# Swapping side chains on a nanobody against a DUF2007 protein

The target is a DUF2007 domain-containing protein from Bacteroidota.

Target sequence: MSEKQSKWVCIYKTSSRFDAQAAQGNLESSDIPCVMLNKQDSSYMAFGYVELHVPEEYKVIAENLLNNNLHQN

Starting nanobody, numbered sequentially along the chain: QVQLQESGGGLVQAGGSLRLSCAAAGRTSSIYAVGWFRQAPGKEREFVGTMRWSTGRTYYADSVKGRFIISRDNAKNTVYLQMNSLKPEDTAVYYCAAYWIDPRLGEGLSYWGQGTQVTVSS

In silico complex, binder last:
């Protein structure tokens, strides 16, 4: 009835922690629900990667925000 | 779990106003955000606006910015969509959805209302 679980989709992937935090900040500043999947191992200085996931109904707006904010002023 | 119920839809003339309600019952203290979406016949569901639960901060689609206002009554666990200066293009079924994030599991949950019809006549 009132519960249909939305599919959450990956819209951004990076190996840079700083880029991931910046992208997450952009989404949160516009109050878009997002989940960060951090695959970096704390035993390594450099590596794994991070994925940002949003509900599929937010995909287009989230991608537009990230593209605009990460690539321009 | 959470149950969402929209209300307040109806027929209104262009230039008029309506206020939609989204009543939340159940476990509401952990909500991350509430979104409003709409779907006109034969079209895909369209984002209208979102509100962060903890702060009340809002973000709107360009097509409704300045005309629609999302608000919340904390005492009633109810989110409102105030729709002003309505146009025939706003005709649609309007849905609210609520979102939770569990950072320990790296996943989110969402629940949807059933929709309320808004019809704007010229």
């Amino acid at each position: 009835m009132s519960e249909k679980q939305s599919k959450w989709v990956c819209i951004y992937k990076t190996s840079s922690r700083f880029d991931a935090q910046a992208a997450q900040g952009n989404l949160e500043s516009s109050d878009i629900p997002c989940v960060m999947l951090n695959k970096q191992d704390s035993s390594y200085m450099a590596f794994g990667y991070v994925e940002l996931h949003v509900p599929e109904e937010y995909k287009v707006i989230a991608e537009n925000l990230l593209n605009n904010n990460l690539h321009q002023n | 779990q959470v149950q969402l119920q929209e209300s307040g839809g109806g027929l209104v003339q262009a230039g008029g106003s309506l206020r939609l309600s989204c009543a939340a019952a159940g476990r509401t203290s952990s909500i991350y955000a509430v979104g409003w979406f709409r779907q006109a016949p034969g079209k895909e569901r369209e984002f209208v606006g979102t509100m962060r639960w903890s702060t009340g901060r809002t973000y709107y689609a360009d097509s409704v910015k300045g005309r629609f206002i999302i608000s919340r009554d904390n005492a009633k666990n109810t989110v409102y969509l105030q729709m002003n200066s309505l146009k025939p293009e706003d005709t649609a079924v309007y849905y609210c959805a609520a979102y939770w994030i569990d950072p320990r599991l790296g996943e989110g949950l969402s629940y949807w209302g059933q929709g309320t019809q808004v019809t704007v006549s010229s």

Every structure and outcome here is computed, not measured in an assay.

## 1. G108A + L109I

In the binder's CDR3, Gly108 makes a backbone hydrogen bond to target Trp8, while Leu109 only grazes Gln5 and Trp8. Does G108A + L109I gain affinity over the starting design, our first template?

Result: No, predicted affinity drops. The candidate has no reliable pose. An added methyl and a beta-branched side chain may each constrain the loop, but their effects can't be separated.

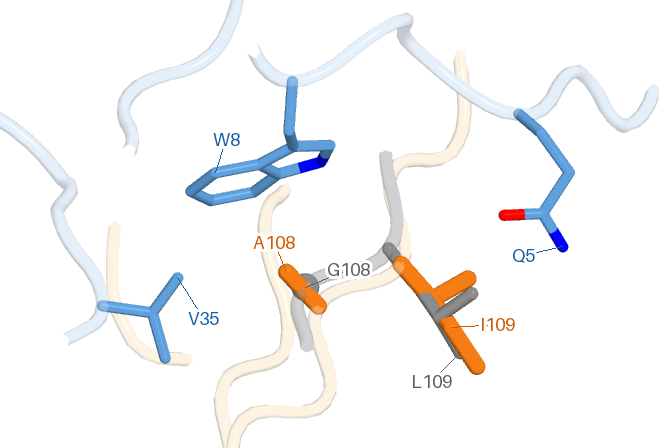
G108A + L109I near target Gln5, Trp8 and Val35, with old side chains gray, new ones orange and target residues blue. The close-ups each come from a single predicted structure, whose polar contacts are dashed; some don't hold up in repeat predictions, and the text doesn't count them.

## 2. R57S + Y111F

Binder Arg57, in CDR2, forms a salt bridge with target Asp31 and hydrogen-bonds to the Glu28 backbone. CDR3's Tyr111 rests on target Glu3. Does R57S + Y111F improve, impair or maintain binding?

Result: It likely improves predicted binding, and becomes the template. Ser57 has no stable contact, and Phe111 lies against target Gln5. The pose shifts: binder Phe47 and Thr50 lose contacts, while Gly108 and Leu109 make new ones along target Lys7 and Trp8. The salt bridge seems dispensable, though neither swap can take sole credit.

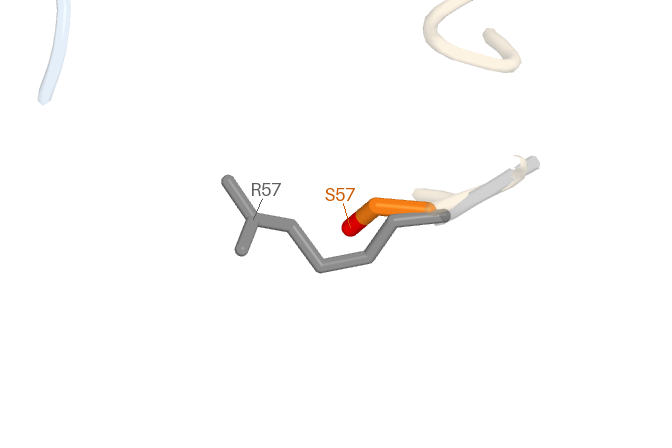
R57S, with the old binder laid onto the new pose and no target residue near enough to draw.

## 3. Y99M

CDR3's Tyr99 packs against target Trp8, Pro33, Pro55, Glu57 and Tyr58, and hydrogen-bonds to Glu57. How does Y99M compare with the template?

Result: It probably underperforms, with no dependable pose in the prediction. Methionine is hydrophobic, but it lacks the flat ring and hydroxyl that appear to suit this patch.

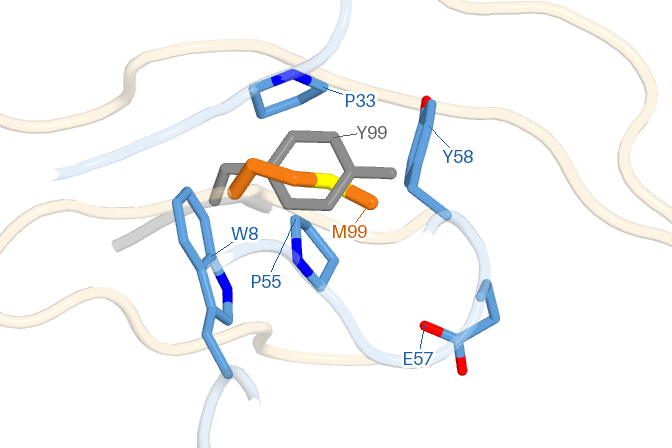
Y99M among target Trp8, Pro33, Pro55, Glu57 and Tyr58.

## 4. Y32Q

Tyr32, in the binder's CDR1, sits against target Pro33. Is Y32Q a gain-of-affinity swap?

Result: No, predicted affinity falls sharply, and the pose becomes uncertain. Aromatic rings stack well on proline, and a flexible, polar glutamine is probably a poor substitute.

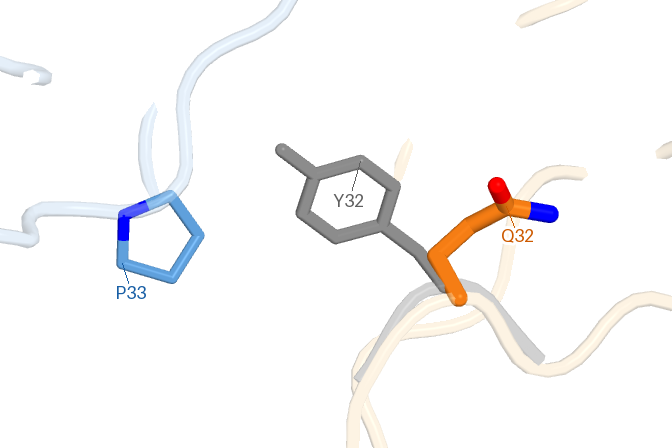
Y32Q beside target Pro33, with the candidate laid onto the template's pose.

## 5. Y99R + F111L

Binder Tyr99 covers the target patch around Pro33 and Pro55, and Phe111 leans on target Gln5. Will Y99R + F111L strengthen, weaken or preserve binding?

Result: It likely weakens predicted binding a great deal. No convincing complex emerges. Arginine could in principle pair with target Glu57, but it brings charge to a largely nonpolar patch. The ring lost at 111 may also matter.

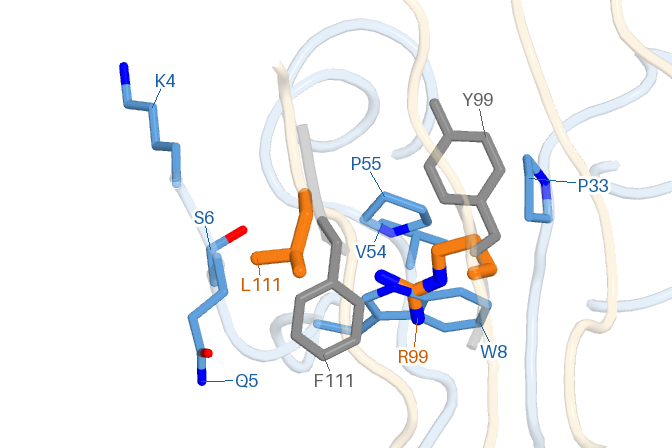
Y99R + F111L laid onto the template's pose, near target Gln5, Trp8, Pro33 and Pro55.

## 6. Y99D + S110K

Binder Tyr99 hydrogen-bonds to target Glu57. Further along CDR3, Ser110 bonds backbone to backbone with target Ser6 and also bonds to Trp8. How does Y99D + S110K fare against the template?

Result: It is predicted to fall far short, without a settled pose. Aspartate may repel target Glu57, and lysine may be too long for serine's place. Either could be responsible.

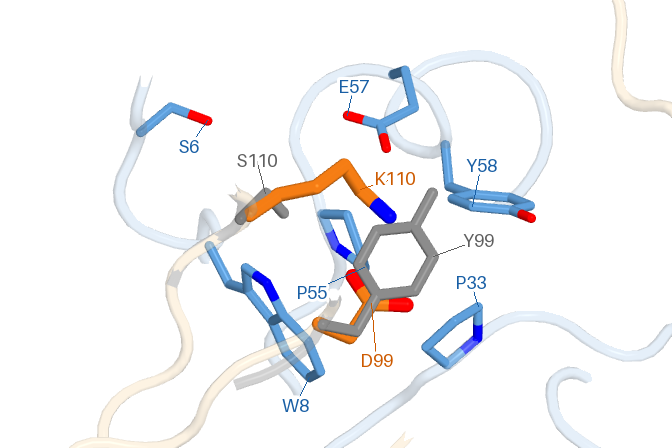
Y99D + S110K laid onto the template's pose, near target Ser6, Trp8, Pro33 and Glu57.

## 7. L109S

In this template, binder Leu109 packs against target Lys7, and its backbone hydrogen-bonds to Trp8. Does L109S raise affinity?

Result: No, computed affinity is much lower, and the binder has no clear placement. Serine can make the same backbone bond, so the likelier cause is the loss of a long side chain that supports this pose.

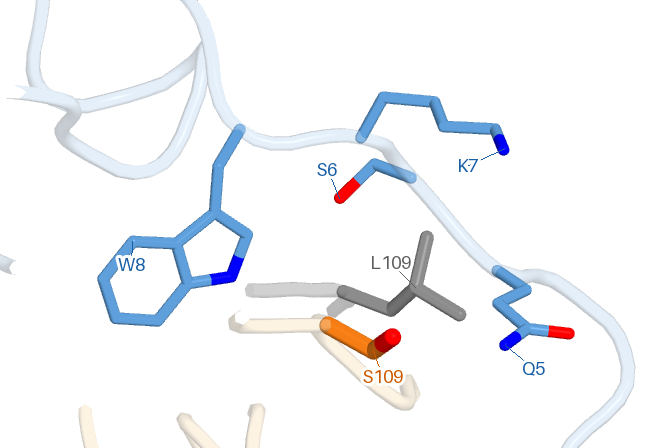
L109S alongside target Gln5, Ser6, Lys7 and Trp8.

## 8. Y59F + Y99R

CDR2's Tyr59 touches target Asp31, while Tyr99 lies on the target's Pro33 and Pro55 patch. Does Y59F + Y99R help, hurt or leave binding unchanged?

Result: It likely hurts modelled binding badly, leaving no trustworthy pose. Y59F removes only a hydroxyl, and Y99R also featured in candidate 5. That makes arginine the main suspect, although it is not tested alone.

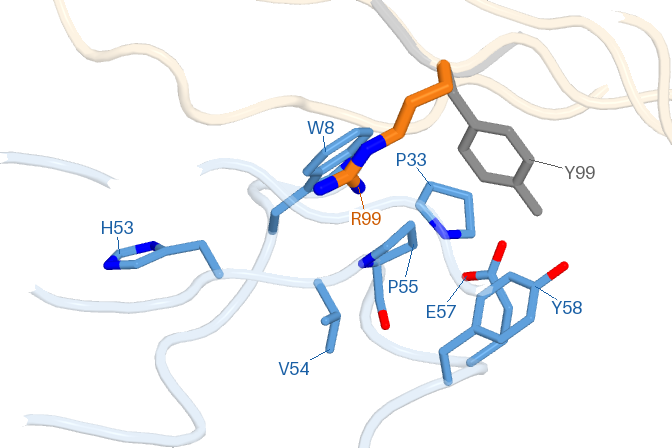
Y99R laid onto the template's pose, near target Trp8, Pro33, Pro55, Glu57 and Tyr58.

## 9. Y99K

Binder Tyr99 offers its ring to the target's prolines and aromatics, and a hydrogen bond to Glu57. How does Y99K measure up to the template?

Result: It probably underperforms by a wide margin, with no firm pose predicted. This swap stands alone, so it suggests that a positive charge near target Glu57 cannot repay the lost ring.

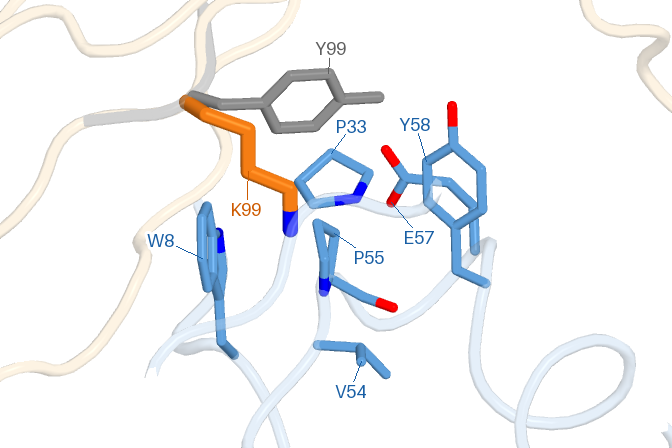
Y99K laid onto the template's pose, near target Trp8, Pro33, Pro55 and Glu57.

## 10. T50W + G106Y

CDR2's Thr50 just brushes target Tyr58, and CDR3's Gly106 has only glancing contact with target Val35 and Leu37. Is T50W + G106Y a route to higher affinity?

Result: No, expected affinity drops steeply, and the pose is unresolved. Light contact need not mean spare room: either ring might crowd the interface, and the loop may need glycine's flexibility.

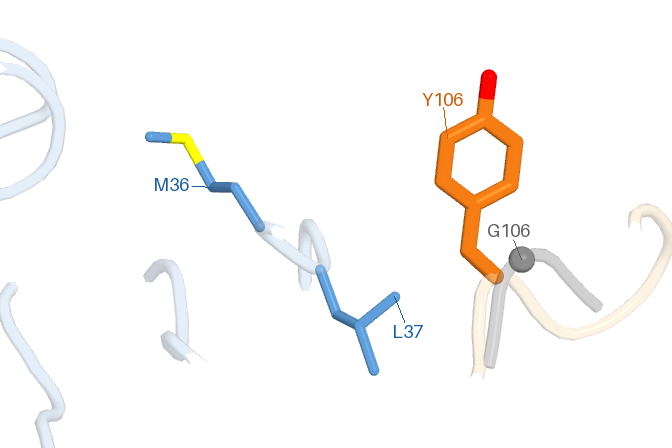
G106Y laid onto the template's pose, near target Met36 and Leu37.

## 11. Y99W + G106Y

Binder Tyr99 packs between the target's prolines and aromatics, while Gly106 skims target Val35 and Leu37. Does Y99W + G106Y improve, impair or maintain binding?

Result: It likely impairs predicted binding severely. No credible pose is found. Tryptophan is aromatic, but bulkier and without tyrosine's hydroxyl. Since G106Y was also in candidate 10, the loss can't be pinned on position 99.

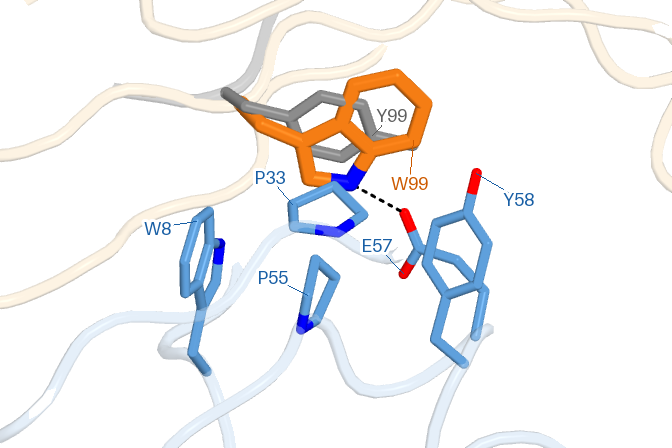
Y99W among target Trp8, Pro33, Pro55, Glu57 and Tyr58.

## 12. Y32W

Binder Tyr32 packs only against target Pro33. How does Y32W compare with the template?

Result: It is predicted to outperform it by a wide margin, and becomes the new template. Trp32 keeps Pro33 and also reaches target Glu28, Asp31 and Ile32. The pose shifts, so binder Phe47 meets target Tyr58 and Ile61, and Thr50 bonds to the Asp31 backbone. Gly108 and Leu109 give up their hold on target Lys7 and Trp8. Together with Y32Q, this suggests that the site rewards a broad aromatic surface.

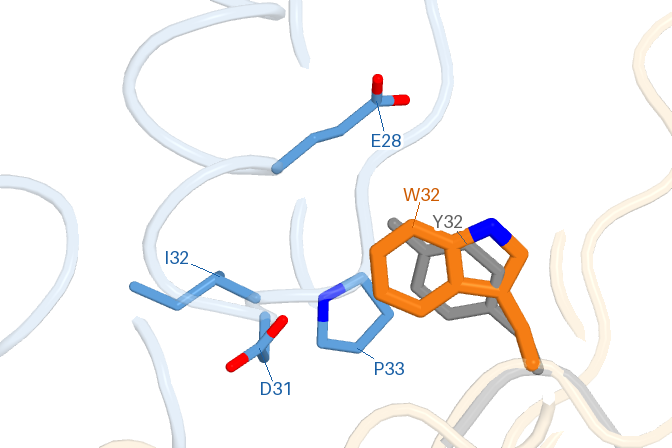
Y32W against target Glu28, Asp31, Ile32 and Pro33, with the old binder laid onto the new pose.

## 13. Y99M

With Trp32 in place, binder Tyr99 packs on target Pro33, Pro55, Glu57 and Tyr58, still hydrogen-bonding to Glu57. Does Y99M gain affinity in this setting?

Result: No, predicted affinity is reduced, although this time a pose holds. Met99 touches target Trp8, Pro33, Pro55 and Tyr58 but loses Glu57. Binder Gly108 and Leu109 return to target Lys7 and Trp8, while Phe47 and Thr50 shed contacts. Hydrophobic packing alone apparently cannot replace a ring with a hydrogen bond.

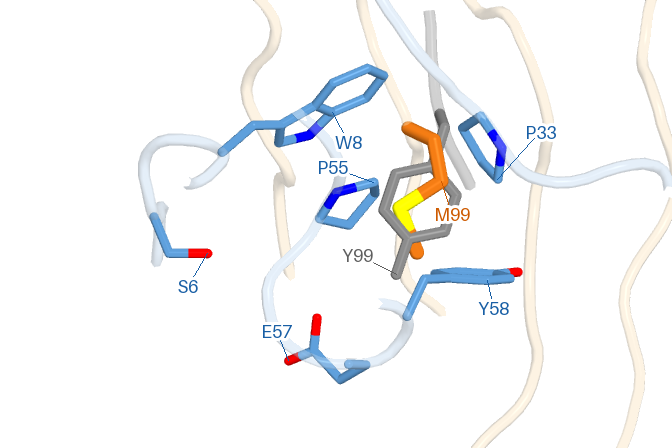
Y99M near target Ser6, Trp8, Pro33, Pro55, Glu57 and Tyr58.

## 14. W100E + L109R

In the current pose, CDR3's Trp100 and Leu109 both only graze target Trp8, and Leu109 also brushes Gln5. Will W100E + L109R strengthen, weaken or preserve binding?

Result: It likely strengthens predicted binding, and is carried forward as the template. Glu100 and Arg109 still make only faint contact with target Trp8, so the contacts don't explain the gain. Charged side chains may suit these peripheral spots better than greasy ones, but neither swap is tested separately.

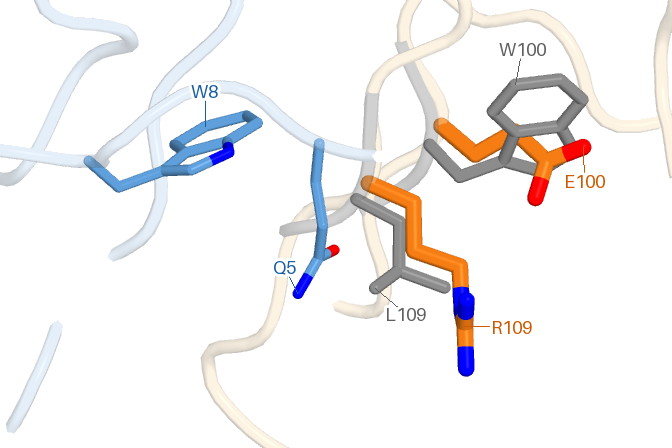
W100E + L109R near target Gln5 and Trp8.

## 15. I101M + S110A

CDR3's Ile101 packs against target Pro33 and Val35, and Ser110 hydrogen-bonds to both the backbone and side chain of target Ser6. How does I101M + S110A fare against the template?

Result: It probably does far worse, and the predicted pose loses definition. Alanine has no hydroxyl for hydrogen bonding, and methionine is floppier than isoleucine. Either or both may loosen the loop's grip.

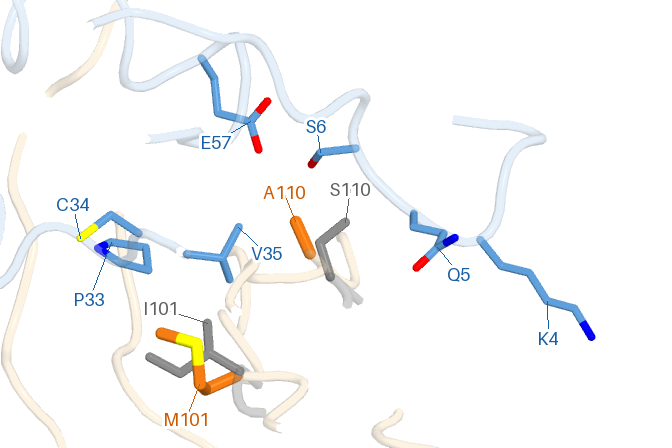
I101M + S110A laid onto the template's pose, near target Ser6, Pro33 and Val35.

## 16. R52E + S110D

CDR2's Arg52 rests against target Asp31, and binder Ser110 bonds to target Ser6. Is R52E + S110D a gain-of-affinity pair?

Result: No, computed affinity falls heavily, with no reliable binding mode. Glu52 would put a negative charge beside target Asp31, and Asp110 cannot donate a side-chain hydrogen bond as serine does. Both are plausible causes.

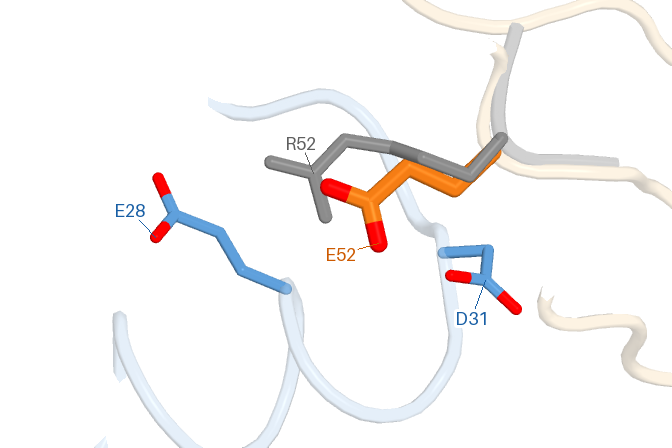
R52E laid onto the template's pose, near target Glu28 and Asp31.

## The final design

The best design is candidate 14, carrying Y32W + R57S + W100E + L109R + Y111F. Its modelled interface is confident, and it is predicted to bind far better than the starting nanobody.

Final sequence: QVQLQESGGGLVQAGGSLRLSCAAAGRTSSIWAVGWFRQAPGKEREFVGTMRWSTGSTYYADSVKGRFIISRDNAKNTVYLQMNSLKPEDTAVYYCAAYEIDPRLGEGRSFWGQGTQVTVSS

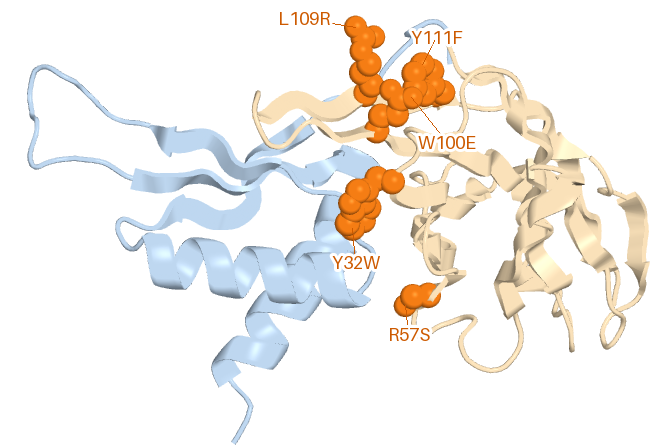
The whole final complex, with the target pale blue, the binder pale orange and the changed side chains as orange spheres.

## What this target wants

The predictions favor aromatic side chains around target Pro33. Binder position 32 does best with tryptophan, which spans target Glu28, Asp31, Ile32 and Pro33. Position 99 favors tyrosine, which covers Trp8, Pro33, Pro55 and Tyr58 and bonds to Glu57. Every candidate that replaces it fares worse.

Around them, the favored design keeps hydrophobic support. Binder Ile101 sits on target Pro33 and Val35, while Phe37, Phe47 and Tyr59 together cover target Tyr58, Ile61 and Leu65. Small polar residues supply hydrogen bonds: binder Thr50, Ser57 and the Thr58 backbone to target Asp31, and binder Ser110, with Trp112, to target Ser6. These roles rest on modelled contacts rather than isolated swaps. Peripheral positions 100 and 109 accept a glutamate and arginine pair.

The predictions argue against losing the ring at binder 32 or 99, and against serine at 109 when that residue packs on target Lys7. More tentatively, since these swaps come in pairs, they discourage bulk at 50 and 106, an acid at 52 facing target Asp31, and replacing Ser110.